# Designing a minibinder for a DUF2087 domain

This site on a DUF2087 domain-containing protein from Frigidibacter poses a mixed chemical problem. Aromatic and aliphatic side chains, which favor burial, lie among arginines, a lysine and an aspartate, which need water or polar partners. A binder must accommodate both.

Target sequence: MLDKTITNALLALRAQIIRENLDGLEHVNALLIQRGIDPAAQHVRRKIPVDSCKQREVKMIVLEALRGGAKRPAEIGAHFIACKPEVAPDRAMLRVYRAIYKMRDGGAVVKDGGAWRLAQ

The starting binder has 93 residues and meets the target mainly through its helices 3 and 4: SEELLALIREFKPRFEELLEAGNQDGGVELVRSFKSEVEALKENAEDPNLYEDMANMLGFMAEEIESASSDEEVTQAMRILIQTLDDYEAENQ

Here is the predicted structure of the unmutated complex.
Amino acid sequence: MLDKTITNALLALRAQIIRENLDGLEHVNALLIQRGIDPAAQHVRRKIPVDSCKQREVKMIVLEALRGGAKRPAEIGAHFIACKPEVAPDRAMLRVYRAIYKMRDGGAVVKDGGAWRLAQ
Amino acid sequence: SEELLALIREFKPRFEELLEAGNQDGGVELVRSFKSEVEALKENAEDPNLYEDMANMLGFMAEEIESASSDEEVTQAMRILIQTLDDYEAENQ
């Protein structure tokens, strides 16, 4: 049986997901746990942010905050913190600014004075 | 990249000094100066993509600082910038 080979492939995939901030970490962790391997005991060279909020989740929260109209970054951050109280406030604000940057680049939001609004 | 880390180590203390001194007015110019230095590295790089995201993020942060409506908003944007640089250093040694 190639059980050790499969386990090593899952560990390598997990490391890649963490390094590259990809989707699927929860599924790989579940597979490792099913095989008796504690994902929390695995060391990955790259420092992992304390929060576990996925980038897609952050974008959805920002979109929700803006559905009521233009919002300043601090207002969007307050909404994000309400949705994700486990995230430290300074990390929440970093995630919000990064999400706005990417969403502006993609055309989903536009700047309206010092605030941000949905482009449509 | 060793060159970008060197620039970060040069500029980050200058941002920290502005923030500690409460000097709200110098931030935009310092960010744009830093962005210019990153763009100079990009033009000479074998892989310009290593610098492109940083240069674009610095441009974005300069706009956020410039459009801020209060000293508190400038301070927040500058703290976010410093934290971004801290994260880069931590990830790249």

All structures and binding outcomes here are computed, not measured. Each variant is made from, and compared with, the baseline, meaning the best design so far.

## Helix 4, facing the target's Asp90 and Met93

Given serine in place of Gln83 and aspartate in place of Glu91, the model expects greatly diminished binding. The variant finds no reliable docking position. Gln83 only grazes the target's Asp90 and Leu94, and the binder's Glu91 has no stable partner, so the contacts leave this result unexplained.

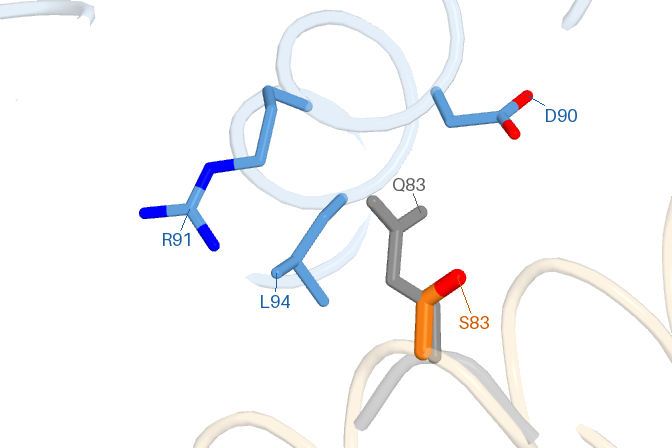
Serine replaces Gln83 near the target's Asp90, Arg91 and Leu94, with the old side chain gray, the new one orange and target residues blue. The close-ups each come from a single predicted structure, whose polar contacts are dashed; only those that persist from model to model count as bonds in the text.

Once glutamate replaces Lys35 and leucine replaces Gln83, the predicted interaction strengthens. Position 35, in helix 2, stays out of contact, while Leu83 settles against the target's Asp90. Better packing is a plausible cause, though neither mutation is tested alone. Both enter the baseline.

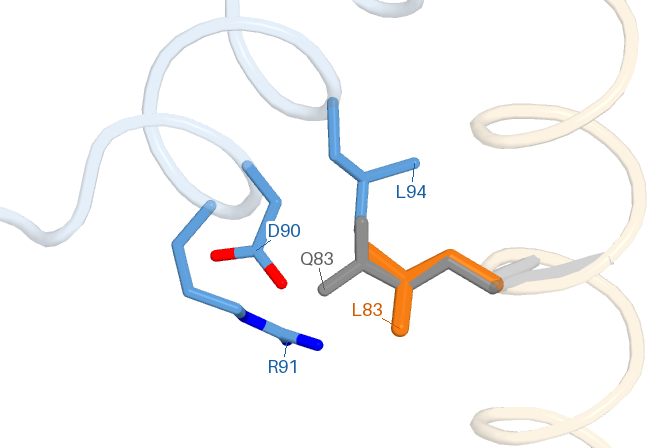
Leucine replaces Gln83 near the target's Asp90, Arg91 and Leu94, with the old binder laid onto the new pose.

If alanine replaces Gln76 and serine replaces the binder's Gln93, binding is predicted to weaken. Gln76 lies against the target's Met93, a contact that alanine is probably too short to keep. Binder position 93 has no lasting contact either way.

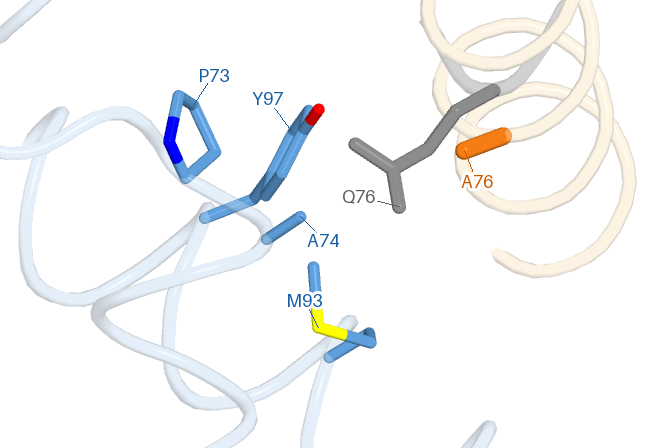
Alanine replaces Gln76 near the target's Pro73, Ala74, Met93 and Tyr97.

## Around the target's Tyr97 and Tyr101

Benchmarked against the baseline, the variant with phenylalanine in place of Met57 ranks higher for predicted binding. In helix 3, methionine touches only the target's Tyr101, whereas the ring also reaches Tyr97 and Arg98. Its broad face likely suits the tyrosines and the flat end of arginine. The binder's Ile80 and Leu83 gain contacts too, and Phe57 is carried forward.

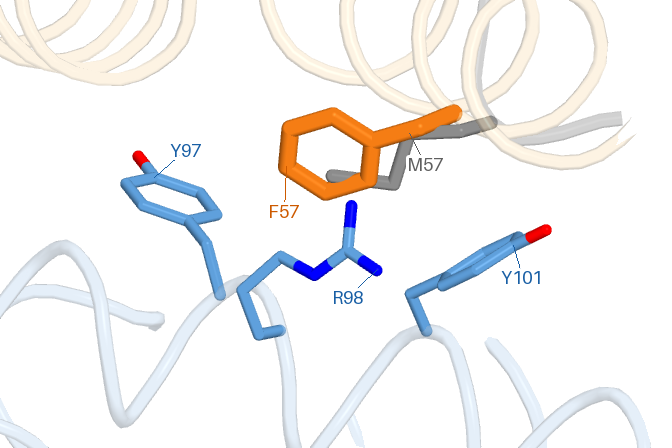
Phenylalanine replaces Met57 beside the target's Tyr97, Arg98 and Tyr101.

Glutamine in place of Ala77, with methionine in place of Arg79, is likely a major setback. No dependable complex emerges. These helix 4 residues originally just brush the target's Tyr97 and Asp90, respectively. Glutamine may crowd the tyrosine, and methionine removes a positive charge near the aspartate.

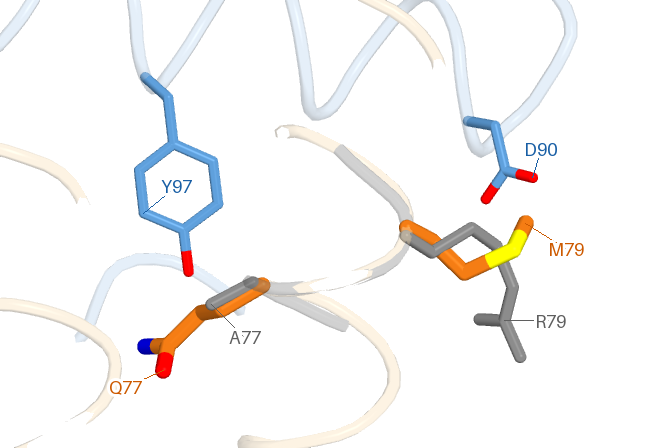
Glutamine replaces Ala77 and methionine replaces Arg79 near the target's Tyr97 and Asp90, with the variant laid onto the earlier pose.

Given leucine in place of Phe60, the model expects diminished binding. Phe60, in helix 3, spans the target's Tyr97, Ile100, Tyr101 and Trp116. Leucine misses Ile100, and the binder's Phe57 loses Tyr101. A new salt bridge from the binder's Arg79 to the target's Asp90 apparently cannot compensate.

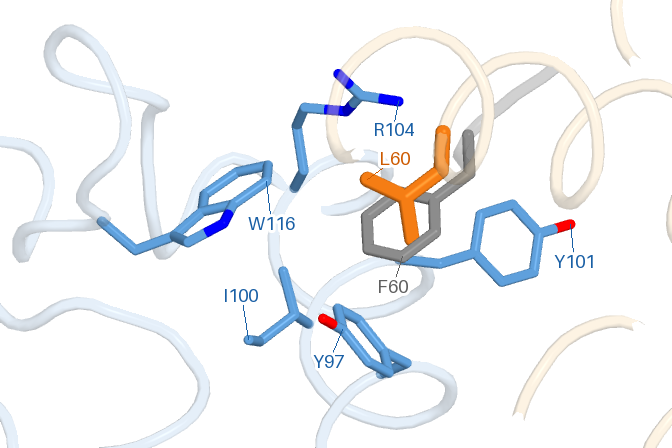
Leucine replaces Phe60 among the target's Tyr97, Ile100, Tyr101, Arg104 and Trp116.

Once tryptophan replaces Phe57 and tyrosine replaces Glu63, the predicted interaction persists essentially unaltered. Trp57 keeps phenylalanine's partners, suggesting that either ring fits. Position 63 trades a salt bridge with the target's Arg104 for contact with Lys111, while the binder's Arg79 pairs with the target's Asp90. The baseline stands.

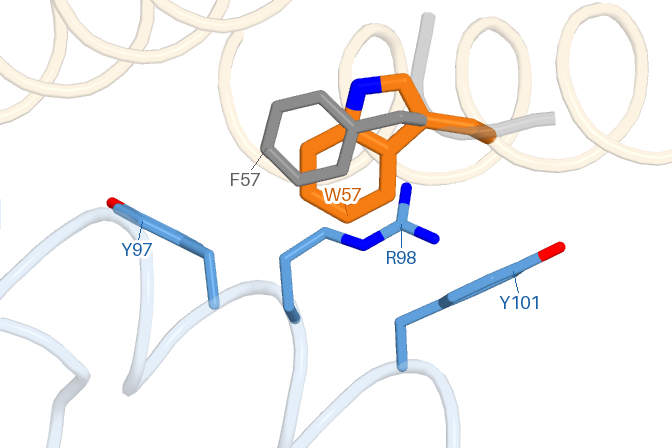
Tryptophan replaces Phe57 beside the target's Tyr97, Arg98 and Tyr101.

If leucine replaces Phe57 and aspartate replaces Glu64, binding is predicted to weaken sharply. Leu57 gives up the target's Tyr97 and Arg98 and hardly reaches Tyr101. The shorter Asp64 keeps the salt bridge to the target's Lys111 and hydrogen-bonds to Tyr97, but loses both packing and a hydrogen bond with Trp116. Either mutation could be responsible.

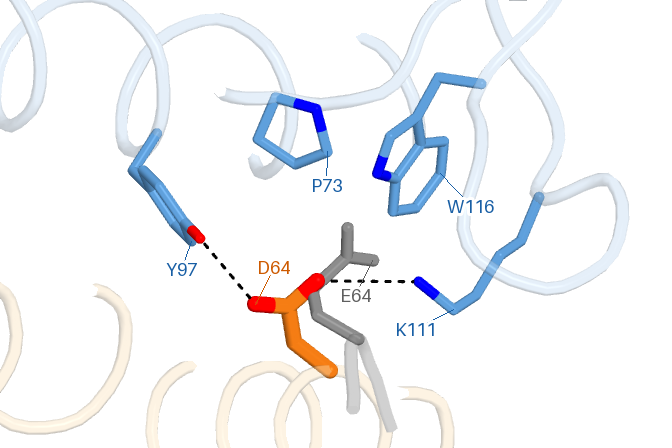
Aspartate replaces Glu64 near the target's Pro73, Tyr97, Lys111 and Trp116.

Against the baseline, the variant with glutamine in place of Asp53 and isoleucine in place of Phe60 ranks far lower for predicted binding. Neutral Gln53 forfeits a salt bridge to the target's Arg98. Ile60 retains only Tyr101 of the ring's partners, and the binder's Phe57 slips off the target's Arg98 and Tyr101. Lost charge pairing and lost packing may both contribute.

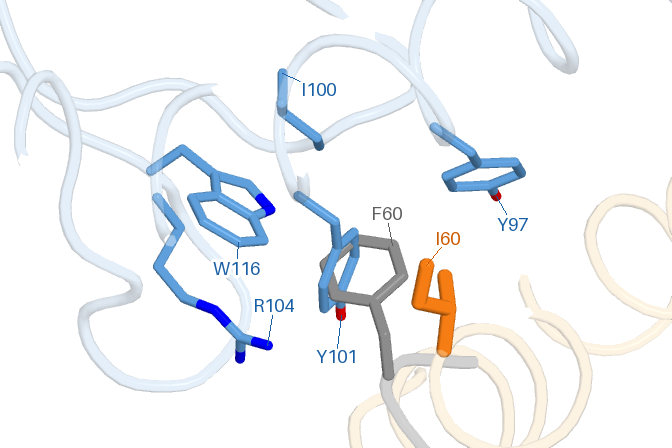
Isoleucine replaces Phe60 among the target's Tyr97, Ile100, Tyr101, Arg104 and Trp116.

## Where helices 3 and 4 meet the target together

Tryptophan in place of Met61, with tyrosine in place of Leu83, is likely a wash. Trp61 rests on the target's Tyr97 as methionine does. Tyr83 leaves the target's Arg91 and Leu94, reaches Arg46 and Ile48, and hydrogen-bonds to Asp90. The pose shifts, apparently exchanging contacts without net benefit, and neither mutation is kept.

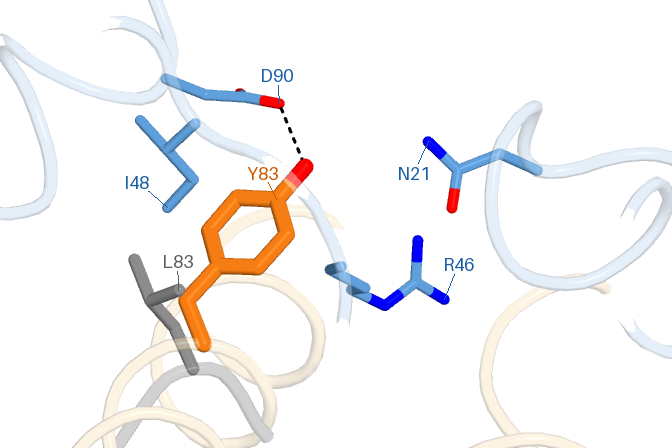
Tyrosine replaces Leu83 near the target's Asn21, Arg46, Ile48 and Asp90, with the old binder laid onto the new pose.

Given alanine in place of Ile80 and histidine in place of Thr84, the model expects improved binding. Ala80 loses the target's Asp90 but keeps Met93, Leu94 and Tyr97. Where threonine skims the target's Leu94, His84 lies against it and hydrogen-bonds to Arg98. The binder's Ala77 now contacts the target's Tyr97, and its Asp87 pairs with Arg98. The smaller residue may let helix 4 settle closer, but credit belongs to the pair, which joins the baseline.

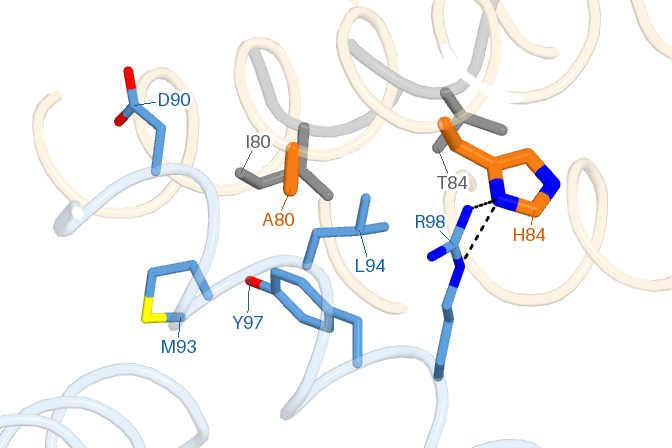
Alanine replaces Ile80 and histidine replaces Thr84 near the target's Asp90, Met93, Leu94, Tyr97 and Arg98.

Once arginine replaces Met61 and lysine replaces Ala77, the predicted interaction weakens drastically. Both original residues lean on the target's Tyr97, and the variant has no trustworthy pose. Long, positively charged side chains are probably costly to bury here, especially on a site already rich in positive charge.

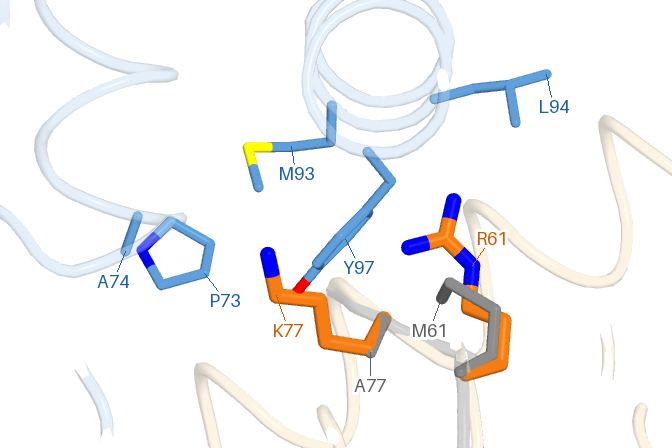
Arginine replaces Met61 and lysine replaces Ala77 near the target's Pro73, Ala74, Met93, Leu94 and Tyr97, with the variant laid onto the earlier pose.

If valine replaces Phe60, binding is predicted to weaken greatly. Valine keeps the target's Tyr101 but loses Tyr97, Ile100 and Trp116, while the binder's Ala77 and Ala80 also shed contacts. This single mutation suggests that hydrophobicity is insufficient without the ring's reach.

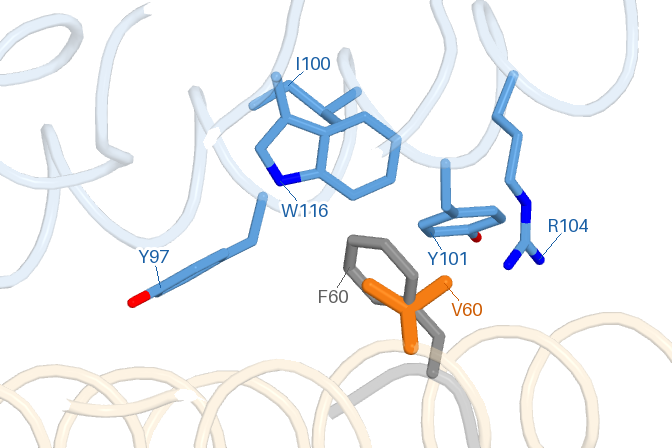
Valine replaces Phe60 among the target's Tyr97, Ile100, Tyr101, Arg104 and Trp116.

## The charged rim and its neighbors

Benchmarked against the baseline, the variant with tryptophan in place of Ser67 and asparagine in place of Arg79 ranks about equally for predicted binding. Trp67 exchanges serine's hydrogen bond to the target's Lys111 for packing against Lys111, Gly113 and Gly114, plus a backbone hydrogen bond with Arg72. Asn79 mostly withdraws from the target's Asp90, and the binder's Glu63 loses its salt bridge. Gains and losses seem to cancel, and the baseline remains.

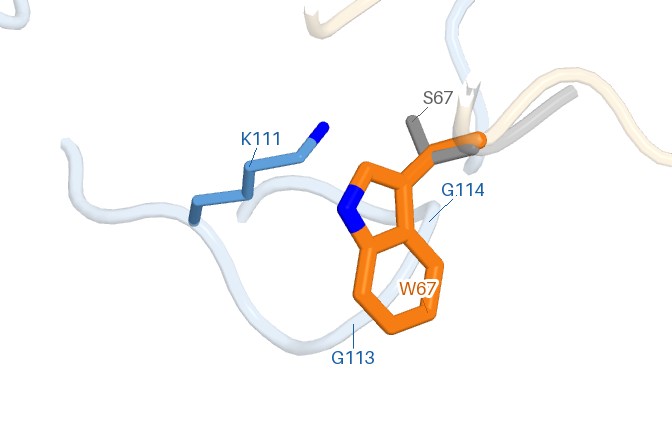
Tryptophan replaces Ser67 beside the target's Lys111, Gly113 and Gly114.

Aspartate in place of Asn49 is likely neutral for binding. Neither residue at this helix 3 position engages the target, so the added charge has no evident partner. It is not retained.

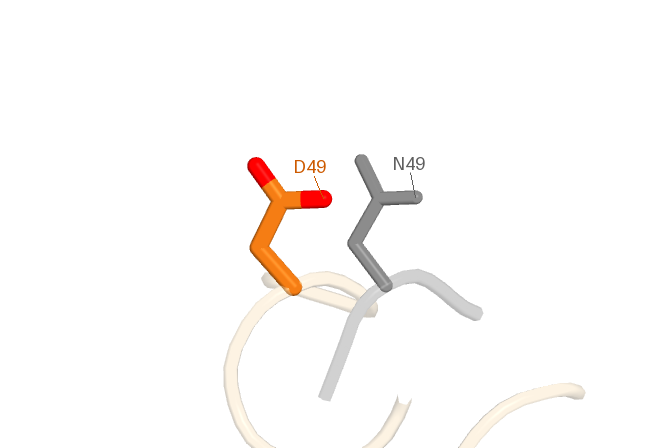
Aspartate replaces Asn49, with no target residue close enough to be drawn.

Given aspartate in place of Phe60 and glutamate in place of Arg79, the model expects greatly diminished binding. Asp60 forms a salt bridge with the target's Arg104 and a backbone hydrogen bond with Tyr101, but abandons Tyr97, Ile100 and Trp116. Glu79 brings negative charge close to the target's Asp90. Lost packing and repulsion plausibly both contribute.

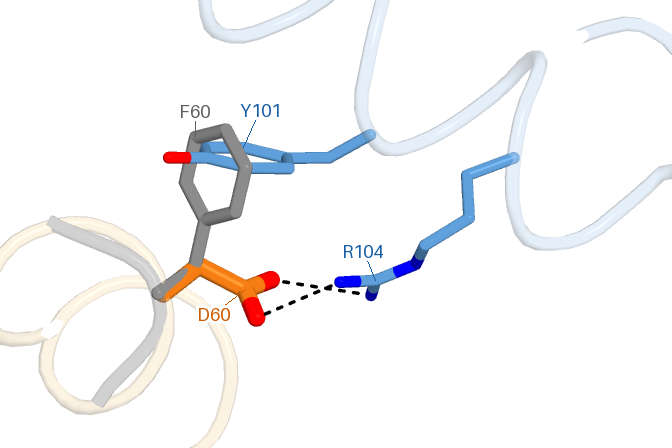
Aspartate replaces Phe60 near the target's Tyr101 and Arg104, with the old binder laid onto the new pose.

## The whole interface

The best design carries Glu35, Phe57, Ala80, Leu83 and His84. Its modelled interface is confident, and its predicted binding far exceeds that of the start.

Final sequence: SEELLALIREFKPRFEELLEAGNQDGGVELVRSFESEVEALKENAEDPNLYEDMANFLGFMAEEIESASSDEEVTQAMRALILHLDDYEAENQ

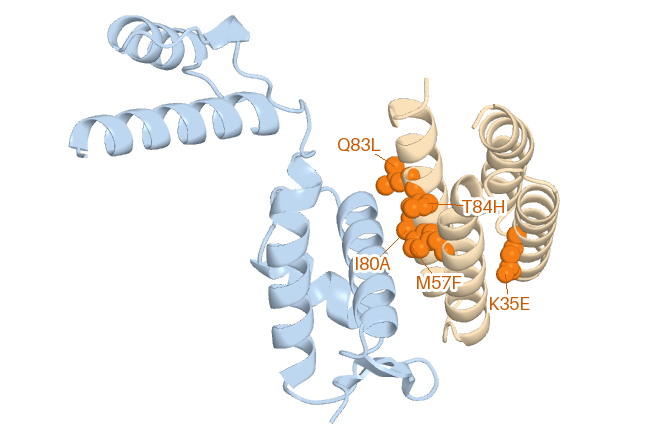
The final complex shows the target in pale blue, the binder in pale orange and side chains that differ from the start as orange spheres.

The predictions favor an aromatic center: binder Phe60 across the target's Tyr97, Ile100, Tyr101 and Trp116, and a ring at binder position 57 against Arg98 and Tyr101. On helix 4, they favor small Ala77 and Ala80 beside the target's Tyr97, a residue at 76 long enough to reach Met93, Leu83 by Asp90, and His84 linking Leu94 and Arg98.

Around this center, the favored design pairs its acids with the target's bases: Glu63 with Arg104, Glu64 with Lys111, Glu73 with Arg72, and Asp87 with Arg91 and Arg98. Extra bulk at binder positions 61, 67 and 83 brings no predicted gain in the combinations tried. The clearest thing to avoid is a smaller side chain at 60. Paired mutations also caution against shortening Glu64, neutralizing Asp53, placing long polar or charged residues at 61 and 77, or setting an acid opposite the target's Asp90.